Nanobody variants against the Bacteroidota ribonuclease VapC

Target sequence: MICLDTSVFIDYFRKKNKERTLLFQLADQRKTFLTTSITKFEVLRGATKAQQFFWETIFGRIEVLPFDDESANIAADIFQKLKSQNKLIGIPDLLIASVAIQHQLPLATLNTREFEKVNDLKLYSN

Starting nanobody: QVQLQESGGGLVQPGGSLRLSCAASGSTFSINLMGWYRQAPGKQRELVAAIEYGDITAYADSVKGRFTISRDNAKNTVYLQMNSLKPEDTAVYYCTAAQYDSTYDYWGQGTQVTVSS

Predicted complex (target, then binder):
């Protein structure tokens, strides 16, 4: 099972050659996908009415993990660690990482430079 | 900068079929999604079907199994095959197109579909 971040969905939607997208390659390998409520929010907030219906259909087919109290504790720990190391990442990425860590899931992302700073996060290598 | 031209509407009996077409012209290379909305008199416009460039589709529950959306990427044209039509399918059908980063959808002028005895 693989957790997908926002960059994976945006890459798929944006490219006309779907075979070159990470999402297609993972689906071709028959991987089971999950995502986070943070990713769902990030995709939907930038979508038009027609795009929102399309994305809601996609998110109805993929399990969406919530950001909850345990996620918040993990996110706070990650934040303090990165702050002390002067390696802060963006808050949405931090929250996504916390949910993936909570569920012990590898994260697939096109934004590996930011997420590799989070030591407890397992990154999926293709 | 994108113009949408619908065709294929008309009058049909219940149980009949129609095929709608929508051709996109202008700056079409950035279009990632095309679809169909409909609006019956006195009702809000509702989504019918959408298709993204990689052929992933979405349908309203009310039309699943009866309507099929498809596209010809070379012609920037989307089609809506409408089978087993019912009087409640009577509406003006609008083609729409969206680009990835756009906060704006493009809309066609609409084509009337009437399902009546």
């Amino acid at each position: 099972m693989i957790c997908l971040d926002t960059s994976v969905f945006i890459d798929y939607f944006r490219k006309k050659n779907k075979e070159r997208t990470l999402l297609f390659q993972l689906a071709d390998q028959r991987k089971t996908f999950l995502t986070t409520s943070i990713t769902k929010f990030e995709v939907l907030r930038g979508a038009t009415k027609a795009q929102q219906f399309f994305w809601e259909t996609i998110f109805g087919r993929i399990e969406v993990l919530p950001f909850d109290d345990e996620s918040a504790n993990i996110a706070a720990d990650i934040f303090q660690k990165l702050k002390s190391q002067n390696k802060l990442i963006g808050i949405p990425d931090l929250l996504i990482a916390s949910v993936a860590i909570q569920h012990q899931l590898p994260l697939a992302t096109l934004n590996t430079r930011e997420f590799e700073k989070v030591n407890d996060l397992k990154l999926y290598s293709n | 900068q994108v113009q949408l031209q619908e065709s294929g509407g008309g009058l049909v009996q219940p149980g009949g079929s129609l095929r709608l077409s929508c051709a996109a012209s202008g700056s079409t290379f950035s279009i990632n999604l095309m679809g169909w909305y409909r609006q019956a008199p006195g009702k809000q416009r509702e989504l019918v079907a959408a298709i993204e460039y990689g052929d992933i589709t979405a349908y309203a529950d009310s039309v699943k199994g009866r309507f099929t959306i498809s596209r010809d990427n070379a012609k920037n044209t989307v089609y809506l095959q409408m089978n087993s039509l019912k009087p409640e399918d009577t509406a003006v059908y609008y083609c729409t197109a969206a680009q990835y980063d756009s906060t704006y959808d493009y809309w066609g002028q609409g084509t009337q579909v009437t399902v009546s005895s």

The site comprised target helix residues Y12, F13, R14, K18, K49, A50, Q51, F53, F54, T57, I58 and R61, plus loop residues K16 and T48. All structures and effects were computed, not measured. Numbering ran sequentially along each chain, without an antibody scheme, and every change was in the binder.

1. Y53->K + G54->R + D105->Y. In CDR2, Y53 lay against target K16 and G54 grazed target Y12 and K18; in CDR3, D105 hydrogen-bonded to target T48. Modeling suggested that the binder lost much of its affinity. No reliable pose emerged, but new positive charges near target lysines, or the loss of the aspartate, may have been responsible.

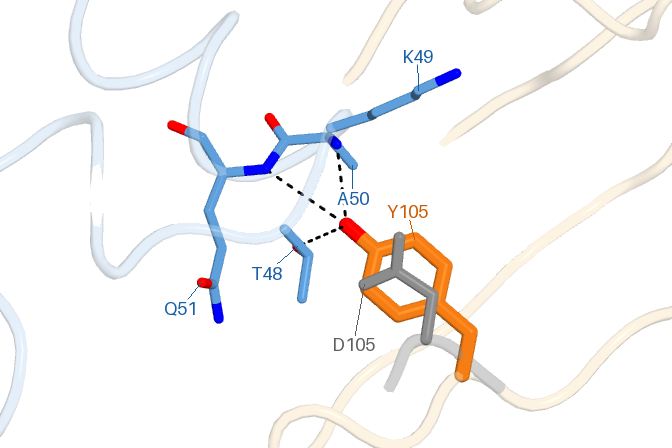
D105->Y near target T48, K49, A50 and Q51, with the old side chain gray, the new one orange and the target blue. Dashes in these pictures mark polar contacts in a single prediction; the text goes by what most predictions agree on, which may be fewer bonds.

2. N32->A. In CDR1, N32 rested on target F13 and hydrogen-bonded to its backbone. When binding was examined, the prediction was parity with the parent sequence, which was kept. A32 still touched target F13, suggesting that the hydrogen bond was dispensable.

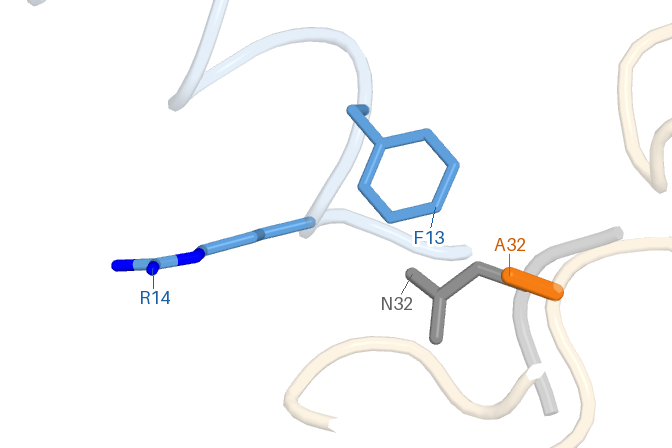
N32->A beside target F13 and R14.

3. T57->P. Binder T57, in CDR2, made a backbone hydrogen bond to target R61. The change presumably made the binder far superior in binding, and this mutant became the parent sequence. P57 kept that bond, while binder A50, A58 and D105 gained contacts with target F53, F54 and A50, respectively, and binder Y37 lost its packing against target A50. Replacing threonine may have let CDR2 settle closer to the helix.

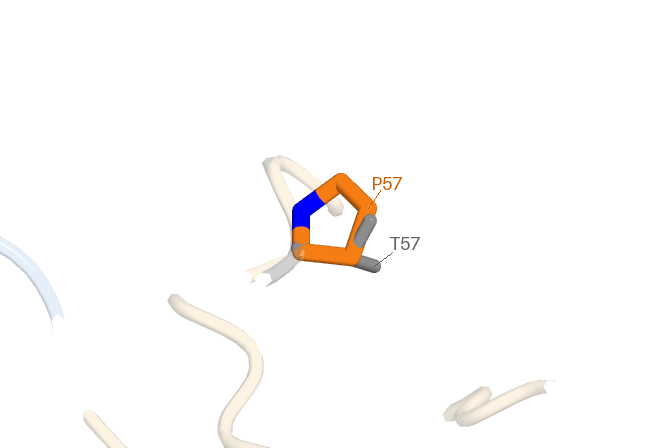
T57->P, with no target residue near enough to draw.

4. L33->F + A50->G + G54->D. L33, in CDR1, nestled among target A50, Q51 and F54; in CDR2, binder A50 met target F53 and G54 skirted target Y12 and K18. The key prediction was that these changes greatly weakened the interaction. The mutant could not be placed with confidence. Crowding at position 33 or lost packing at position 50 was a plausible cause.

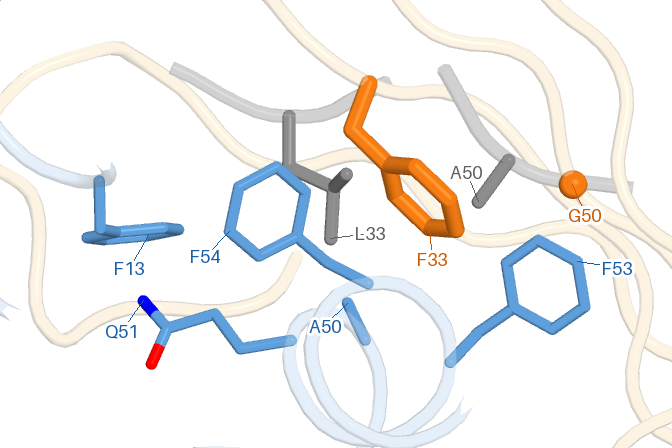
L33->F + A50->G among target F13, A50, Q51, F53 and F54.

5. F29->S. In CDR1, F29 leaned on target K16 and hydrogen-bonded to it through the backbone. What this mutant did to predicted binding was essentially nothing, and the parent sequence stayed. S29 preserved the backbone bond, so the ring apparently contributed little.

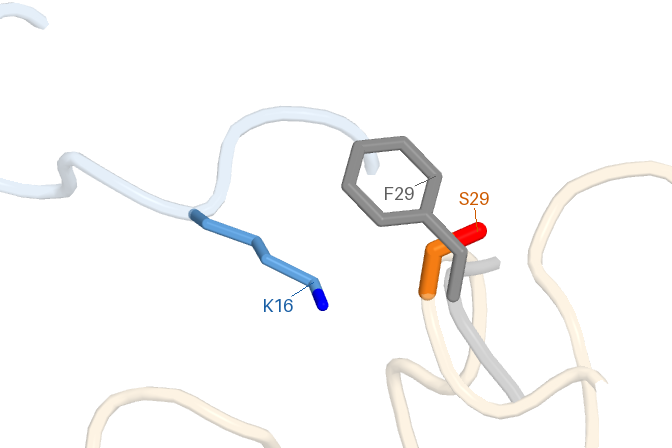
F29->S beside target K16.

6. E52->D. In CDR2, E52 hydrogen-bonded to target Y12, contacted that ring and target F54, and formed a salt bridge with target K18. Modeling suggested that the binder retained its affinity, and the change was not adopted. The shorter D52 kept the hydrogen bond and the F54 contact but lost the salt bridge, which therefore seemed unnecessary.

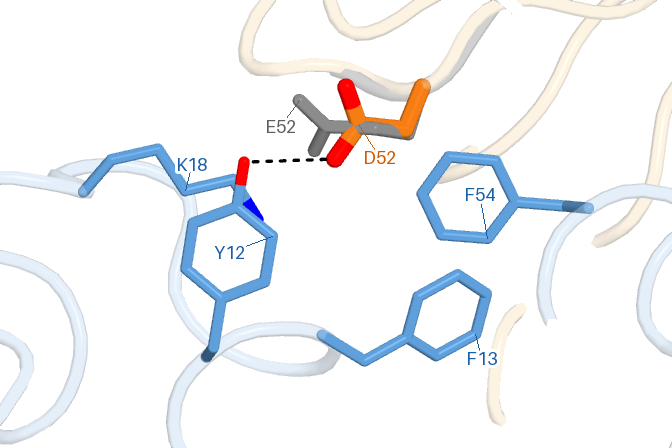
E52->D near target Y12, F13, K18 and F54.

7. L33->F + E52->M + Y104->F. L33 sat against target A50, Q51 and F54, E52 engaged target Y12, K18 and F54, and Y104 in CDR3 only brushed target T48. The computed result for binding was a large loss relative to the parent sequence. No dependable complex was obtained. As in mutant 4, the bulkier F33 was suspect, though methionine also removed a carboxylate that had bonded to the target.

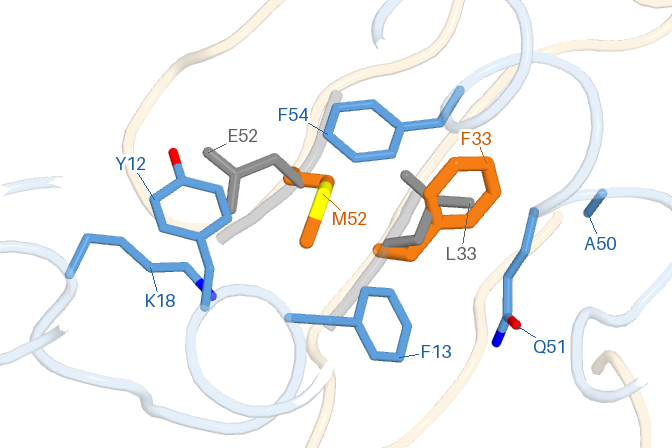
E52->M + L33->F among target Y12, F13, K18, A50, Q51 and F54.

8. F29->W. F29 met target K16 through both packing and a backbone hydrogen bond. In binding, the change presumably left the binder on par with the parent sequence, which was retained. Like serine, tryptophan kept only the backbone bond, implying that side-chain size mattered little here.

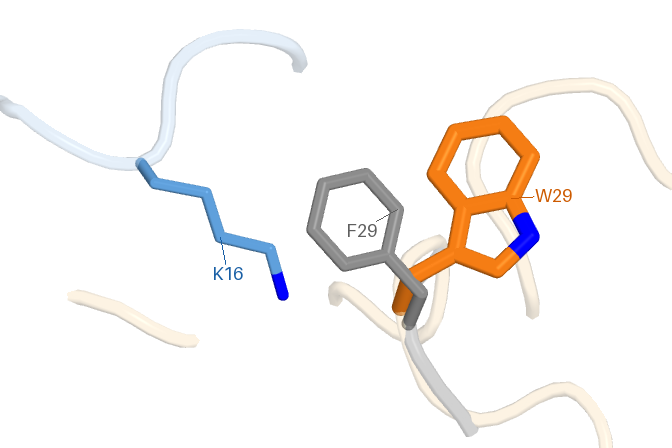
F29->W beside target K16.

9. N32->A + E52->D + Y100->A. N32 bonded to the backbone of target F13, E52 contacted target Y12, K18 and F54, and Y100 in CDR3 lay on target R14. The main finding was that these changes strengthened the modeled interaction, and all three entered the parent sequence. A32 and A100 still touched target F13 and R14, respectively, and D52 held target Y12 and F54 without the salt bridge. Smaller side chains may have made similar contacts at a lower cost in flexibility. The first two changes had been neutral singly, but Y100->A had not been tested alone, so no one change could be credited.

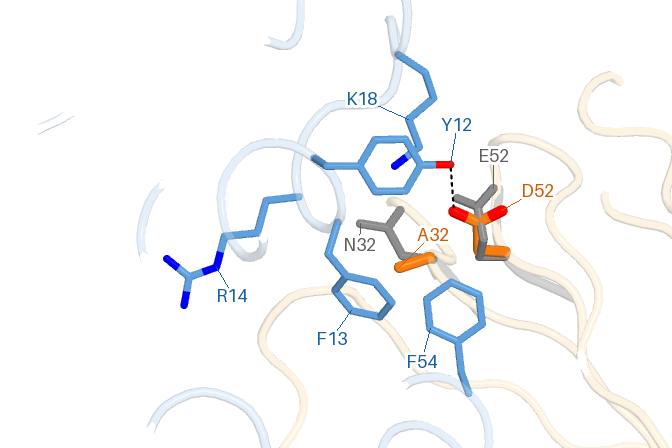
E52->D + N32->A near target Y12, F13, R14, K18 and F54.

10. F29->E + S30->Q + D105->Y. In CDR1, F29 and S30 only grazed target K16, whereas D105 hydrogen-bonded to target T48 and the backbone of target A50. What this mutant did to predicted binding was reduce it sharply. No trustworthy pose remained. It shared D105->Y with mutant 1, hinting that a large ring could not replace a compact carboxylate at the start of the target helix.

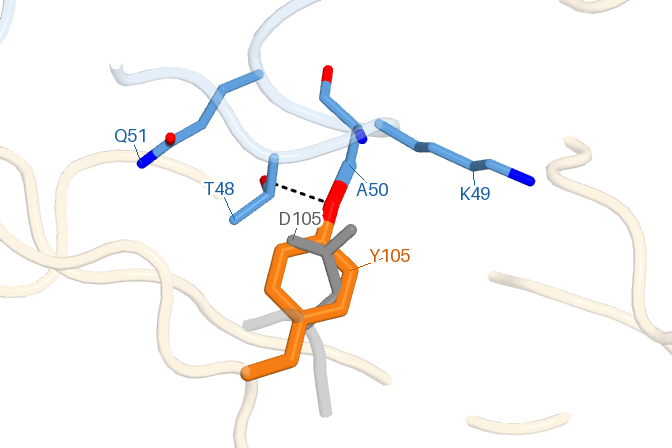
D105->Y beside target T48, K49, A50 and Q51.

11. A98->S. In CDR3, A98 rested against target Q51. Modeling suggested that the binder gained affinity, and the mutant became the parent sequence. S98 hydrogen-bonded to target Q51, so the likely reason was a polar partner for the glutamine with little added bulk.

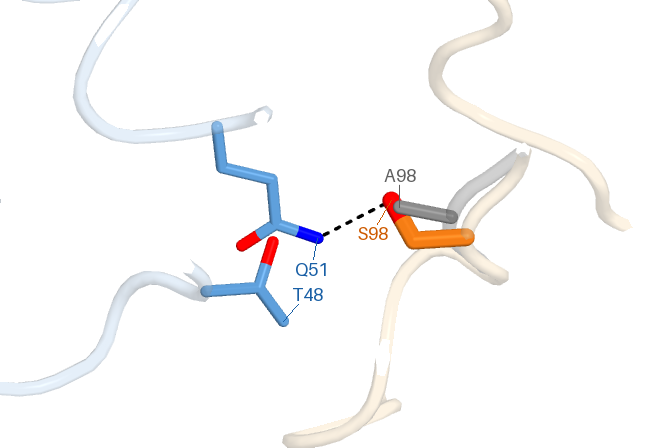
A98->S beside target T48 and Q51.

12. I56->T + S98->A + D105->S. I56, in CDR2, touched target F54, S98 bonded to target Q51, and D105 bonded to target T48 and the backbone of target K49 and A50. When binding was examined, the prediction was a large loss relative to the parent sequence. The pose became uncertain. Because earlier designs had tolerated A98, the reversion alone seemed insufficient, and losing the hydrophobic I56 or the bonds of D105 probably contributed.

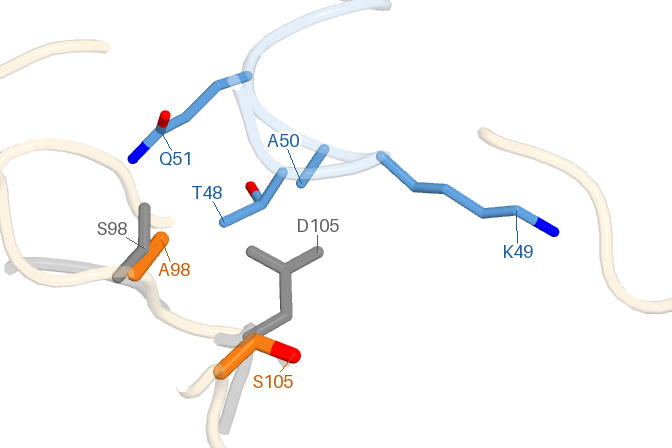
D105->S + S98->A near target T48, K49, A50 and Q51, with the mutant laid onto the pose of the parent sequence.

13. S102->P. In CDR3, S102 made only glancing contact with target T48 and Q51. The change presumably made the binder inferior to the parent sequence in binding. P102 had no lasting target contact; S98 gained a hydrogen bond to target T48, but D105 lost its bond to the backbone of target A50. Proline may have reshaped the loop and shifted D105.

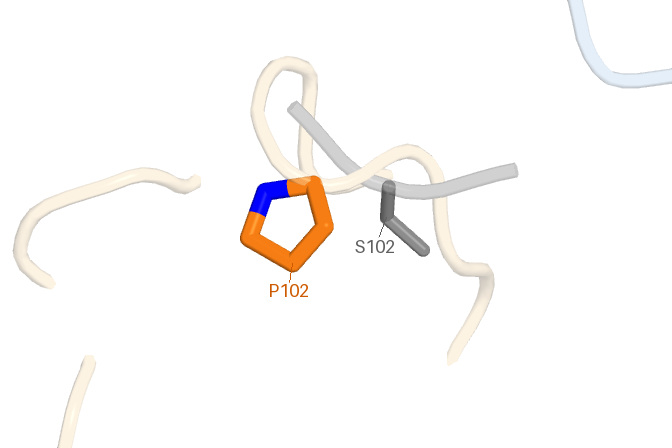
S102->P, with no target residue near enough to draw.

14. F29->G + A32->I + D52->M. F29 made a backbone bond to target K16, A32 touched target F13, and D52 bonded to target Y12 while contacting target F54. The central prediction was a greatly weakened interaction. No convincing pose was found. Since position 29 had accepted very different residues, crowding by I32 or loss of the carboxylate at position 52 seemed the likelier cause.

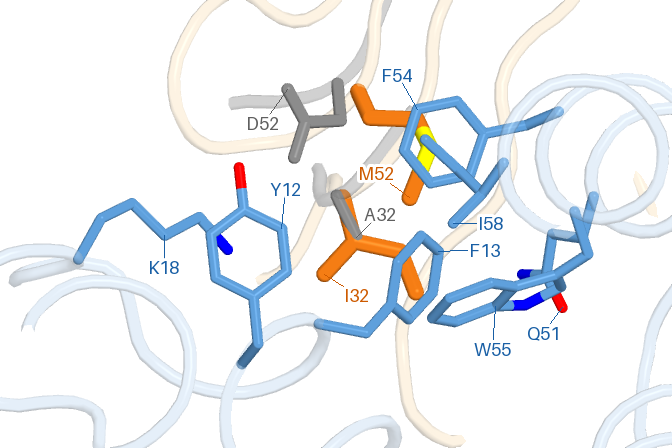
D52->M + A32->I near target Y12, F13, K18 and F54, with the mutant laid onto the pose of the parent sequence.

15. L33->F. L33 fitted among target F13, A50, Q51 and F54. What this mutant did to expected binding was reduce it severely. It could not be positioned reliably, probably because the rigid ring was too large for the space that leucine filled. This change alone might thus have accounted for mutants 4 and 7, without showing their other changes to be harmless.

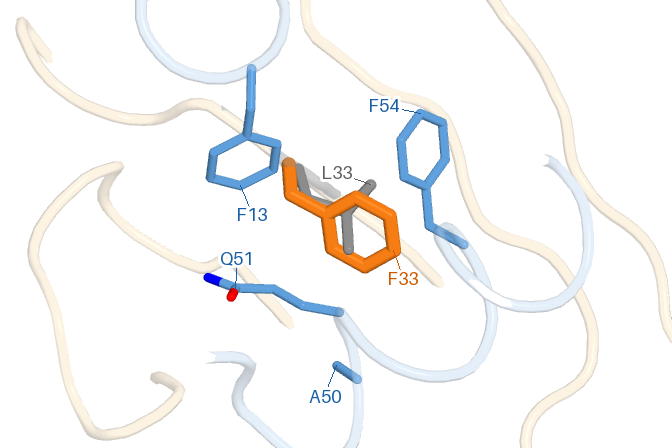
L33->F among target F13, A50, Q51 and F54.

16. P57->S. Binder P57 lightly touched target T57 and R61. Modeling suggested that the binder retained its affinity, and the parent sequence was kept. S57 made a backbone hydrogen bond to target R61, as threonine had. The gain in mutant 3 may therefore have come from removing the branched threonine more than from proline's rigidity, although the contacts did not settle this.

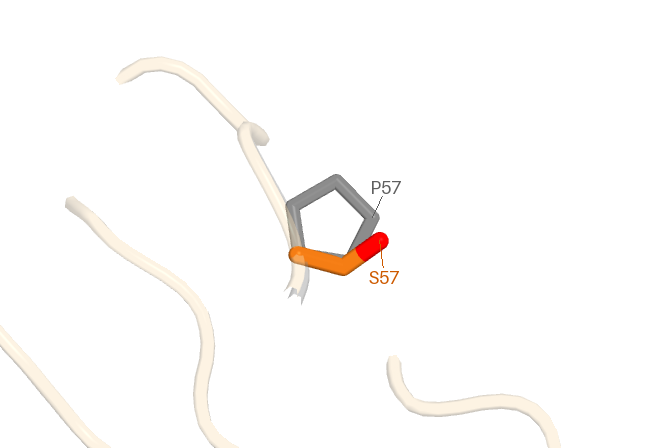
P57->S, with no target residue near enough to draw.

The best design was mutant 11, carrying N32->A + E52->D + T57->P + A98->S + Y100->A. It had a confidently modeled interface and was predicted to bind far better than the starting nanobody.

Final sequence: QVQLQESGGGLVQPGGSLRLSCAASGSTFSIALMGWYRQAPGKQRELVAAIDYGDIPAYADSVKGRFTISRDNAKNTVYLQMNSLKPEDTAVYYCTASQADSTYDYWGQGTQVTVSS

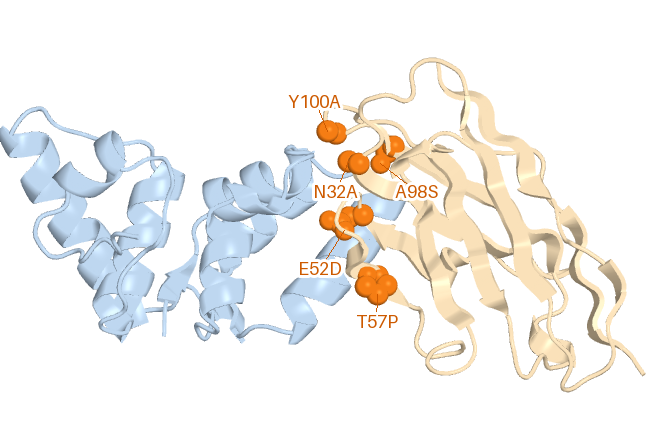
The final complex, with the target pale blue, the binder pale orange and side chains that differ from the start as orange spheres.

Overall, the predictions favored modest aliphatic side chains over the target's aromatic patch of F13, F53 and F54: leucine at binder position 33, supported by binder A32, L47, A50, I56 and A58. Around these they favored an acid at position 52 for target Y12, serine at 98 for target Q51, and aspartate at 105 for target T48 and the adjoining backbone. Binder position 57 did well with proline or serine, alanine sufficed at 100, and position 29 accepted small and large side chains alike.

The predictions argued against phenylalanine at binder position 33, threonine at 57 and proline at 102. They also disfavored every mutant that replaced D105, put methionine at 52 or added a charge at 54, although those changes were only tested alongside others.